The target is an acyl carrier protein from Segatella.

Target sequence: MEEKVIELIARVLNVPTTEIDMDTEIGEPDEWDSLHNVEIISQLEKEFNVKITSDMIMDLEDVSDIVSLIEDLTE

Starting binder sequence: SAATEVISLMKEAIDEDAGRFSPEIVERGKSLVTEIVNKVAAQLKAEGEPVTVDSLLEAVARRSGKMFAKLAERVMASR

This is the structural model for those sequences.
């Protein structure tokens, strides 16, 4: 799960996957701005067939939180 | 209202960045701005805090799960 989420984030941001890890905060790379984050959320929903609400988004701080959210929504 | 003005300002900022994204992503971003700003304004009101354009922008930067932190900071800087 971690690898899939990290690869998706790196692809949307157009950065090497080596720049993204579980401890990376949302918005930490300069490329990770608000619209890229909306794109990431949208692609996560499509990839994992889940719905991510604004309340869920407001609780996220880093990549590990995103992975945990997807794991919760898929199981 | 302060929430209405903040939403408008942040949607304008989204439009400045929109050229690299699909219309669908831009519209979802605007929808999320509306939802999150209204939720943060309700939080401030429930906490007894003033709800002004400036206080709401600052709170959105901190409470949006980083989603709109950079956008809100940019709007604050342009005021």
């Amino acid at each position: 799960m971690e690898e899939k989420v990290i690869e998706l984030i790196a692809r949307v941001l157009n950065v090497p996957t080596t720049e993204i890890d579980m401890d990376t905060e949302i918005g930490e790379p300069d490329e990770w701005d608000s619209l890229h984050n909306v794109e990431i959320i949208s692609q996560l929903e499509k990839e994992f067939n889940v719905k991510i609400t604004s309340d869920m988004i407001m609780d996220l701080e880093d990549v590990s939180d995103i992975v945990s959210l997807i794991e919760d929504l898929t199981e | 209202s302060a929430a209405t003005e903040v939403i408008s300002l942040m949607k304008e900022a989204i439009d400045e960045d929109a050229g690299r994204f699909s219309p669908e992503i831009v519209e979802r971003g605007k929808s999320l701005v509306t939802e999150i700003v209204n939720k943060v304004a309700a939080q401030l009101k429930a906490e007894g805090e003033p709800v002004t354009v400036d206080s709401l922008l600052e709170a959105v930067a901190r409470r949006s799960g980083k989603m709109f932190a950079k956008l809100a900071e940019r709007v604050m800087a342009s005021r």

All structures and binding outcomes here come from computation, not from experiment.

## Candidate 1: D17N, F21I, I36F

In the starting binder, the first parent, D17 lies near the like-charged target D33. F21 packs on target L35 and H36, and I36 on target S54 and M58.

The candidate ranks lower than the parent. N17 gains target L35 and F36 adds target I57, but I21 loses target H36, and binder M67 and F68 also shed contacts. These losses may outweigh the gains.

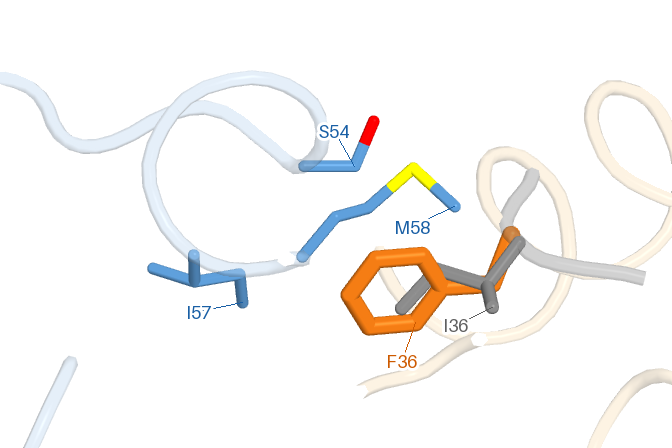
I36F beside target S54, I57 and M58, with the old side chain gray, the new one orange and target residues blue. These views use one predicted model apiece and draw its polar contacts as dashes; some don't hold up in repeat predictions, and the text doesn't count them.

## Candidate 2: D17P, V40A, K66I

Binder D17 sits near target D33, V40 grazes target M58, and K66 forms a salt bridge with target E25 while packing on I26.

Predicted binding is weaker. I66 contacts target I26 and E61 but cannot form the salt bridge, and P17 and A40 offer little. Proline may also strain the binder's first helix.

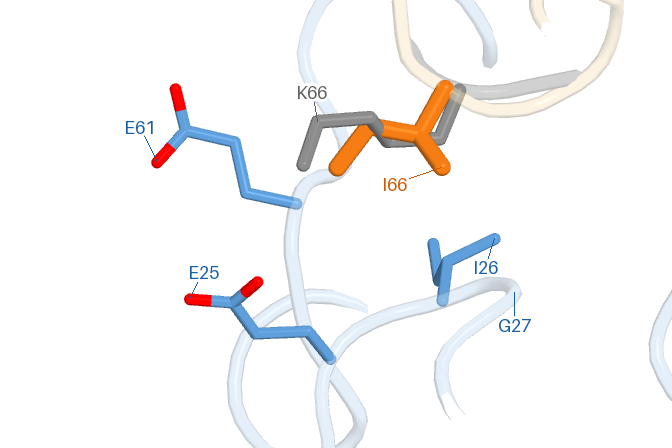
K66I with target E25, I26, G27 and E61.

## Candidate 3: F21N, G65L, F68Q

The parent's F21 covers target L35 and H36, and F68 rests on target S34. Loop residue G65 lightly touches the target around M58.

This candidate is far inferior by the score. L65 packs on target M58, but N21 loses target H36 and Q68 only brushes target S34. Binder helix 2 loses packing on target S54 and D55, perhaps displaced by the leucine.

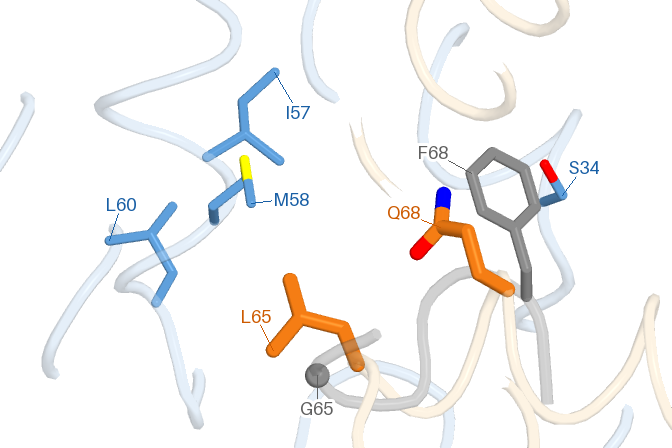
G65L and F68Q near target S34, I57, M58 and L60, with the old binder laid onto the new pose.

## Candidate 4: F21W, I25A, L32Q

All three original side chains provide nonpolar packing: F21 on target L35 and H36, I25 on target V38 and E39, and L32 on target S54 and I57.

The mutations are predicted to destabilize the complex greatly. W21 spreads over target S34, L35 and V38, but A25 and Q32 make only glancing contact. The larger ring probably cannot repay the packing lost along helix 2.

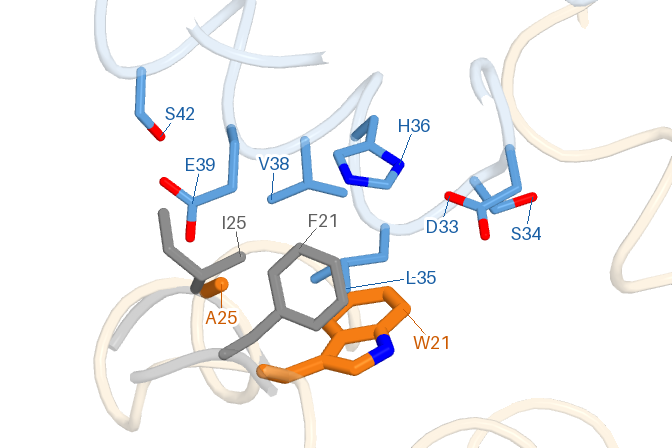
F21W and I25A with target S34, L35, H36, V38 and E39.

## Candidate 5: A18V, F21M, I36V

Binder A18 grazes target L35, F21 lies on target L35 and H36, and I36 spans target S54 and M58.

The candidate ranks lower. M21 keeps both partners, V18 has no stable contact, and the shorter V36 no longer reaches target S54. Binder K70 also loses its hydrogen bond to target D30, so several small losses may add up.

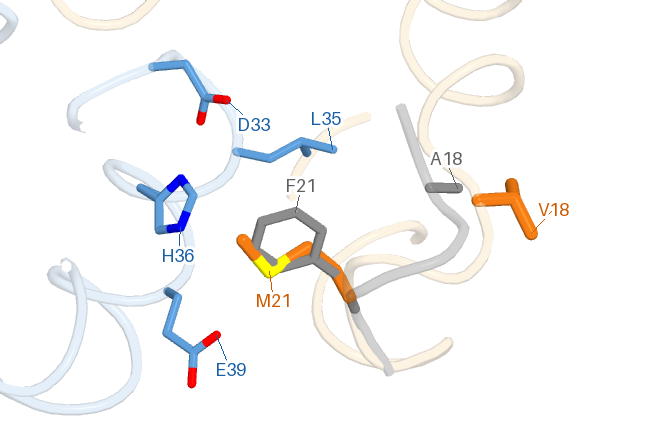
F21M and A18V near target D33, L35, H36 and E39.

## Candidate 6: I25T, M67Q, A69K

Binder I25 packs on target V38 and E39. M67 packs on target N37, V38 and I57, and its backbone hydrogen-bonds to target S34. A69 makes no lasting target contact.

Predicted binding is stronger, and this candidate becomes the parent. T25 keeps its packing and adds a hydrogen bond to target E39. Q67 gives up target V38 but adds hydrogen bonds to target N37 and the S34 backbone, while K69 stays clear. Satisfying polar groups while retaining most packing is the likely benefit, though no single mutation can be credited.

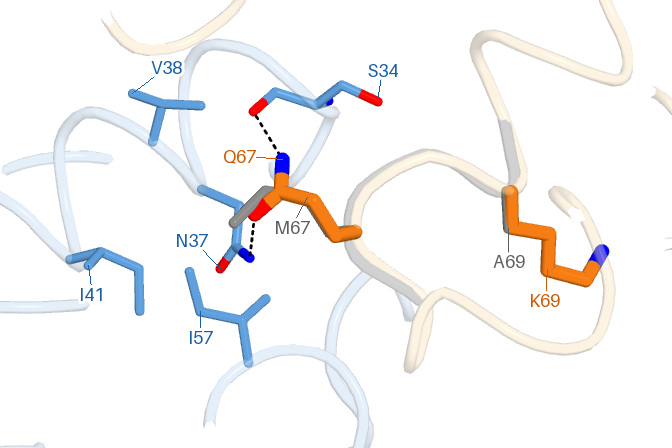
M67Q and A69K with target S34, N37, V38, I41 and I57.

## Candidate 7: F21H, R28F, G65A

Binder F21 contacts target L35 and H36, and G65 skims target M58. R28 packs on target V38, forms a salt bridge with E45, and hydrogen-bonds to S42 and the I52 backbone.

The result ranks far below the parent. H21 retains its partners and A65 packs on target M58. F28 lies against target V38, I41 and S42, but a phenyl ring cannot replace the arginine's polar network, whose loss is the likeliest cost.

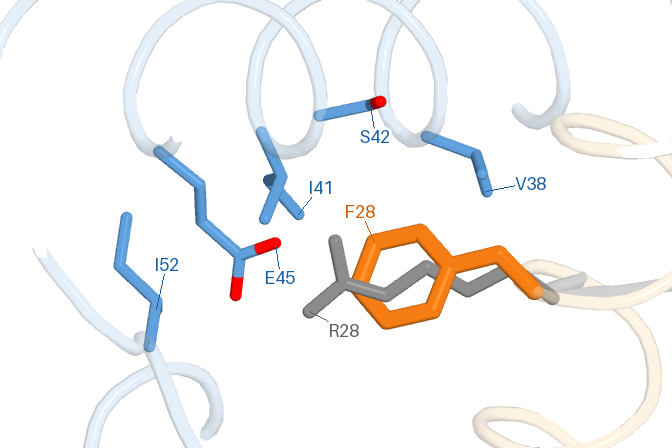
R28F among target V38, I41, S42, E45 and I52.

## Candidate 8: L32A, S64A, G65E

Binder L32 packs on target S54 and I57, while loop residues S64 and G65 lightly touch target I57 and M58.

Predicted binding is much weaker. A32 and A64 lose steady contact, E65 only grazes target M58, and binder E35 and I36 lose their packing. Truncating the leucine probably leaves a gap, and added negative charge may suit this acidic target poorly.

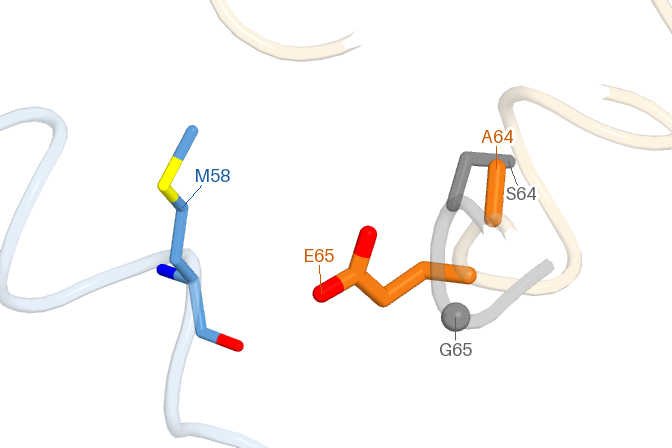
G65E and S64A near target M58, with the old binder laid onto the new pose.

## Candidate 9: F21H, R62E, E73K

Of the residues replaced, only F21 steadily touches the target, at L35 and H36.

The candidate is superior by the score and becomes the parent. H21 keeps the same partners, and E62 and K73 remain off the interface. Binder K66 gains packing on target E61 and a backbone hydrogen bond to target L60. The direct contacts of the mutated residues do not explain the gain, but histidine's presence here suggests that the other mutations hurt candidate 7.

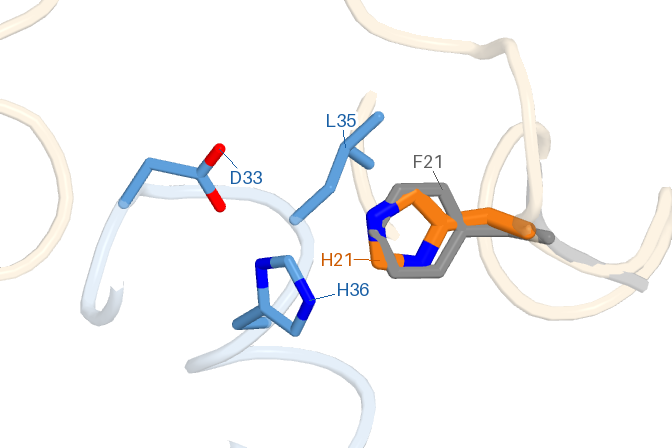
F21H beside target D33, L35 and H36.

## Candidate 10: K66R, Q67F, R74K

Binder K66 contacts target I26, L60 and E61. Q67 hydrogen-bonds to target S34 and N37 and packs on N37 and I57, while R74 has no steady partner.

The score marks this candidate as far inferior. R66 forms a salt bridge with target E25, and F67 adds packing on target I41, but K74 stays out of contact. Phenylalanine can hydrogen-bond only through its backbone, so losing the glutamine amide is a plausible cause.

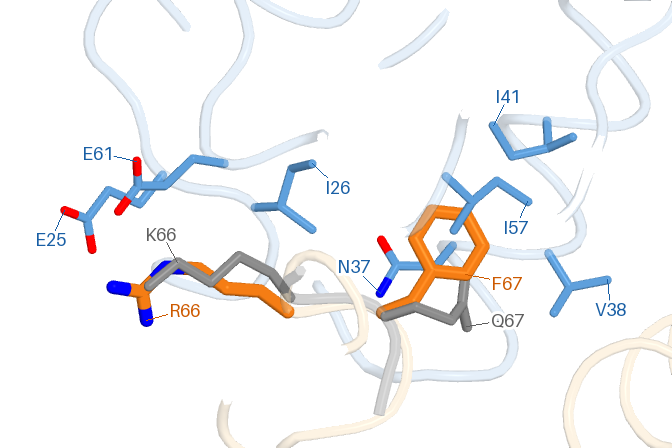
Q67F and K66R with target E25, I26, N37, I41, I57 and E61.

## Candidate 11: E35P, K39H, K70W

Binder E35 hydrogen-bonds to target S54, and K39 forms a salt bridge with target D55. K70 donates hydrogen bonds to the backbone of target G27, P29 and W32.

The complex is predicted to be strongly destabilized. P35 packs on target S54 and H39 on target M58, while W70 merely brushes the target loop. All those polar interactions disappear, and proline probably distorts helix 2 as well.

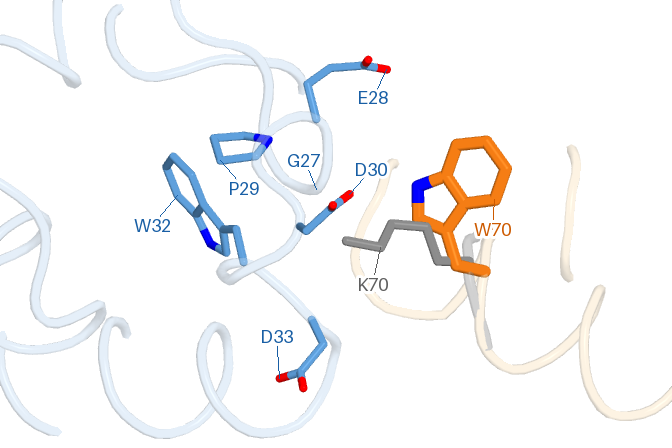
K70W at the target loop from G27 to D33.

## Candidate 12: V26M, S64A, K70L

Binder V26 grazes target L35, and S64 grazes target I57 and M58. K70 hydrogen-bonds to the backbone of the target loop from G27 to W32.

This candidate ranks much lower. M26 and A64 remain marginal, and L70 just touches target G27. As in candidate 11, the loop's carbonyl oxygens lose the lysine's ammonium group, suggesting that nonpolar bulk is no substitute.

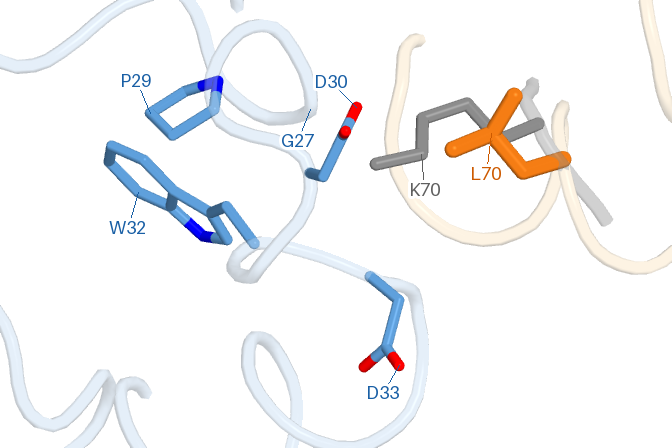
K70L with target G27, P29, D30, W32 and D33.

## Candidate 13: D17N, I36R, K66R

Binder D17 lies near target D33, I36 packs on target S54 and M58, and K66 contacts target I26, L60 and E61.

Predicted binding falls sharply. N17 removes the like-charge pairing and R66 pairs with target E25, yet R36 keeps only target M58, and binder Q67 loses its backbone hydrogen bond to target S34. A long, charged side chain at position 36 may disturb the fit.

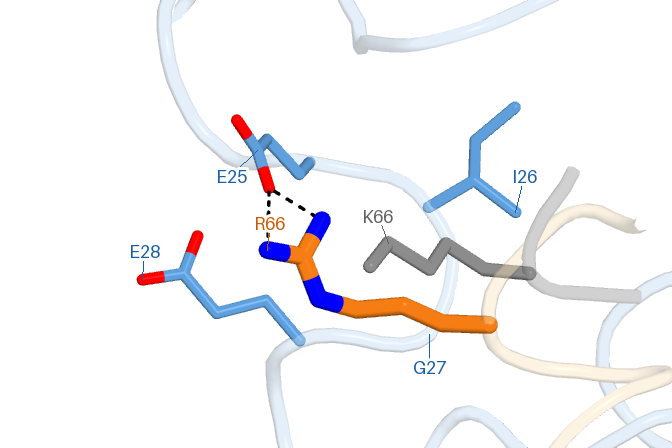
K66R near target E25, I26, G27 and E28, with the old binder laid onto the new pose.

## Candidate 14: K66G

Binder K66, in the loop before helix 4, packs on target I26 and E61 and shares a backbone hydrogen bond with target L60.

This lone mutation is predicted to stabilize the complex, making the candidate the new parent. G66 only skims target I26 and G27, so contacts do not explain the gain. Glycine may relieve crowding or loop strain, consistent with the lower ranks of the candidates carrying isoleucine or arginine here.

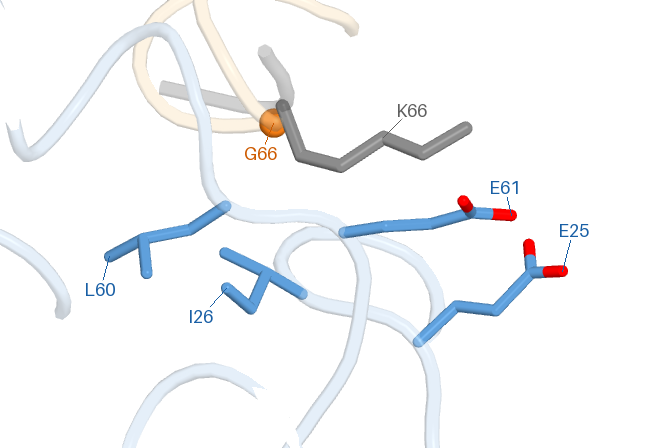
K66G with target E25, I26, L60 and E61.

## Candidate 15: I14E, I36V, S64V

Binder I14 packs on target L35 and I36 on target S54 and M58, while S64 has only slight contact near M58.

The candidate is markedly inferior by the score. E14 hydrogen-bonds to target S34 and V64 packs on target M58, but V36 again misses target S54. Binder Q67 loses its hydrogen bonds to target S34 and its packing on I57, so the new contacts may displace more valuable ones.

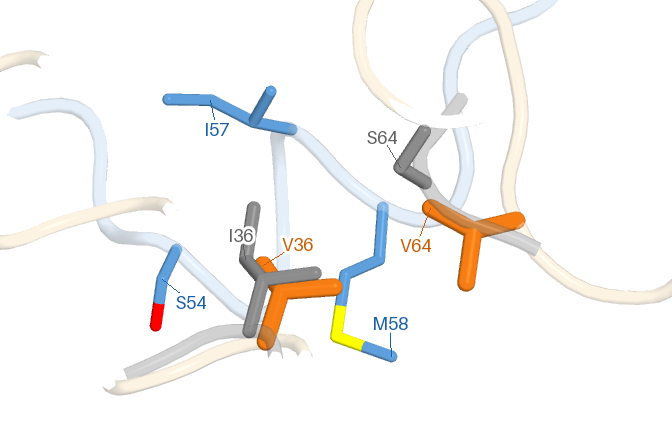
I36V and S64V beside target S54, I57 and M58.

## Candidate 16: R28P, E35H, K39E

Binder R28 engages target V38, S42, E45 and I52. E35 hydrogen-bonds to target S54, and K39 pairs with target D55 and packs on M58.

The candidate ranks far lower, and its position on the target cannot be modelled reliably. Likely causes are the lost arginine network, a proline within helix 2, and repulsion between E39 and target D55.

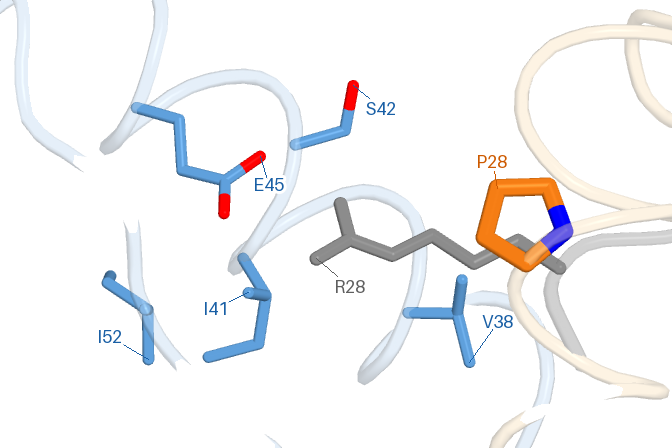
R28P with target V38, I41, S42, E45 and I52.

## What the predictions favor

The best design is candidate 14, which carries F21H, I25T, R62E, K66G, M67Q, A69K and E73K. It ranks far above the starting binder, and its interface is predicted with confidence.

Final binder sequence: SAATEVISLMKEAIDEDAGRHSPETVERGKSLVTEIVNKVAAQLKAEGEPVTVDSLLEAVAERSGGQFKKLAKRVMASR

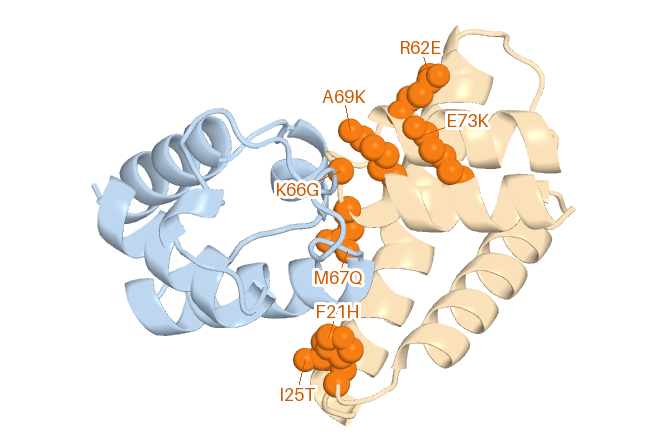
The final complex, with the target pale blue, the binder pale orange and side chains that differ from the start as orange spheres.

Only K66G is tested alone, so the other preferences are inferred from grouped mutations. The predictions favor positive side chains at three binder positions: R28 for target S42, E45 and the I52 backbone, K39 for target D55, and K70 for the backbone of the target loop around P29 to W32.

They favor aliphatic packing from binder I14 on target L35, and from L32 and I36 on the target's S54, I57 and M58 patch. Rings suit binder position 21, over target L35 and H36, and position 68, on target S34. Hydrogen-bonding side chains suit the polar groups: binder T25 for target E39, E35 for target S54, and Q67 for target S34 and N37. The binder loop does best with glycine at 65 and 66.

The changes to avoid are nonpolar replacements for binder R28, Q67 or K70, smaller or polar residues at 32 and 36, bulk in that loop, and proline in the contacting helices.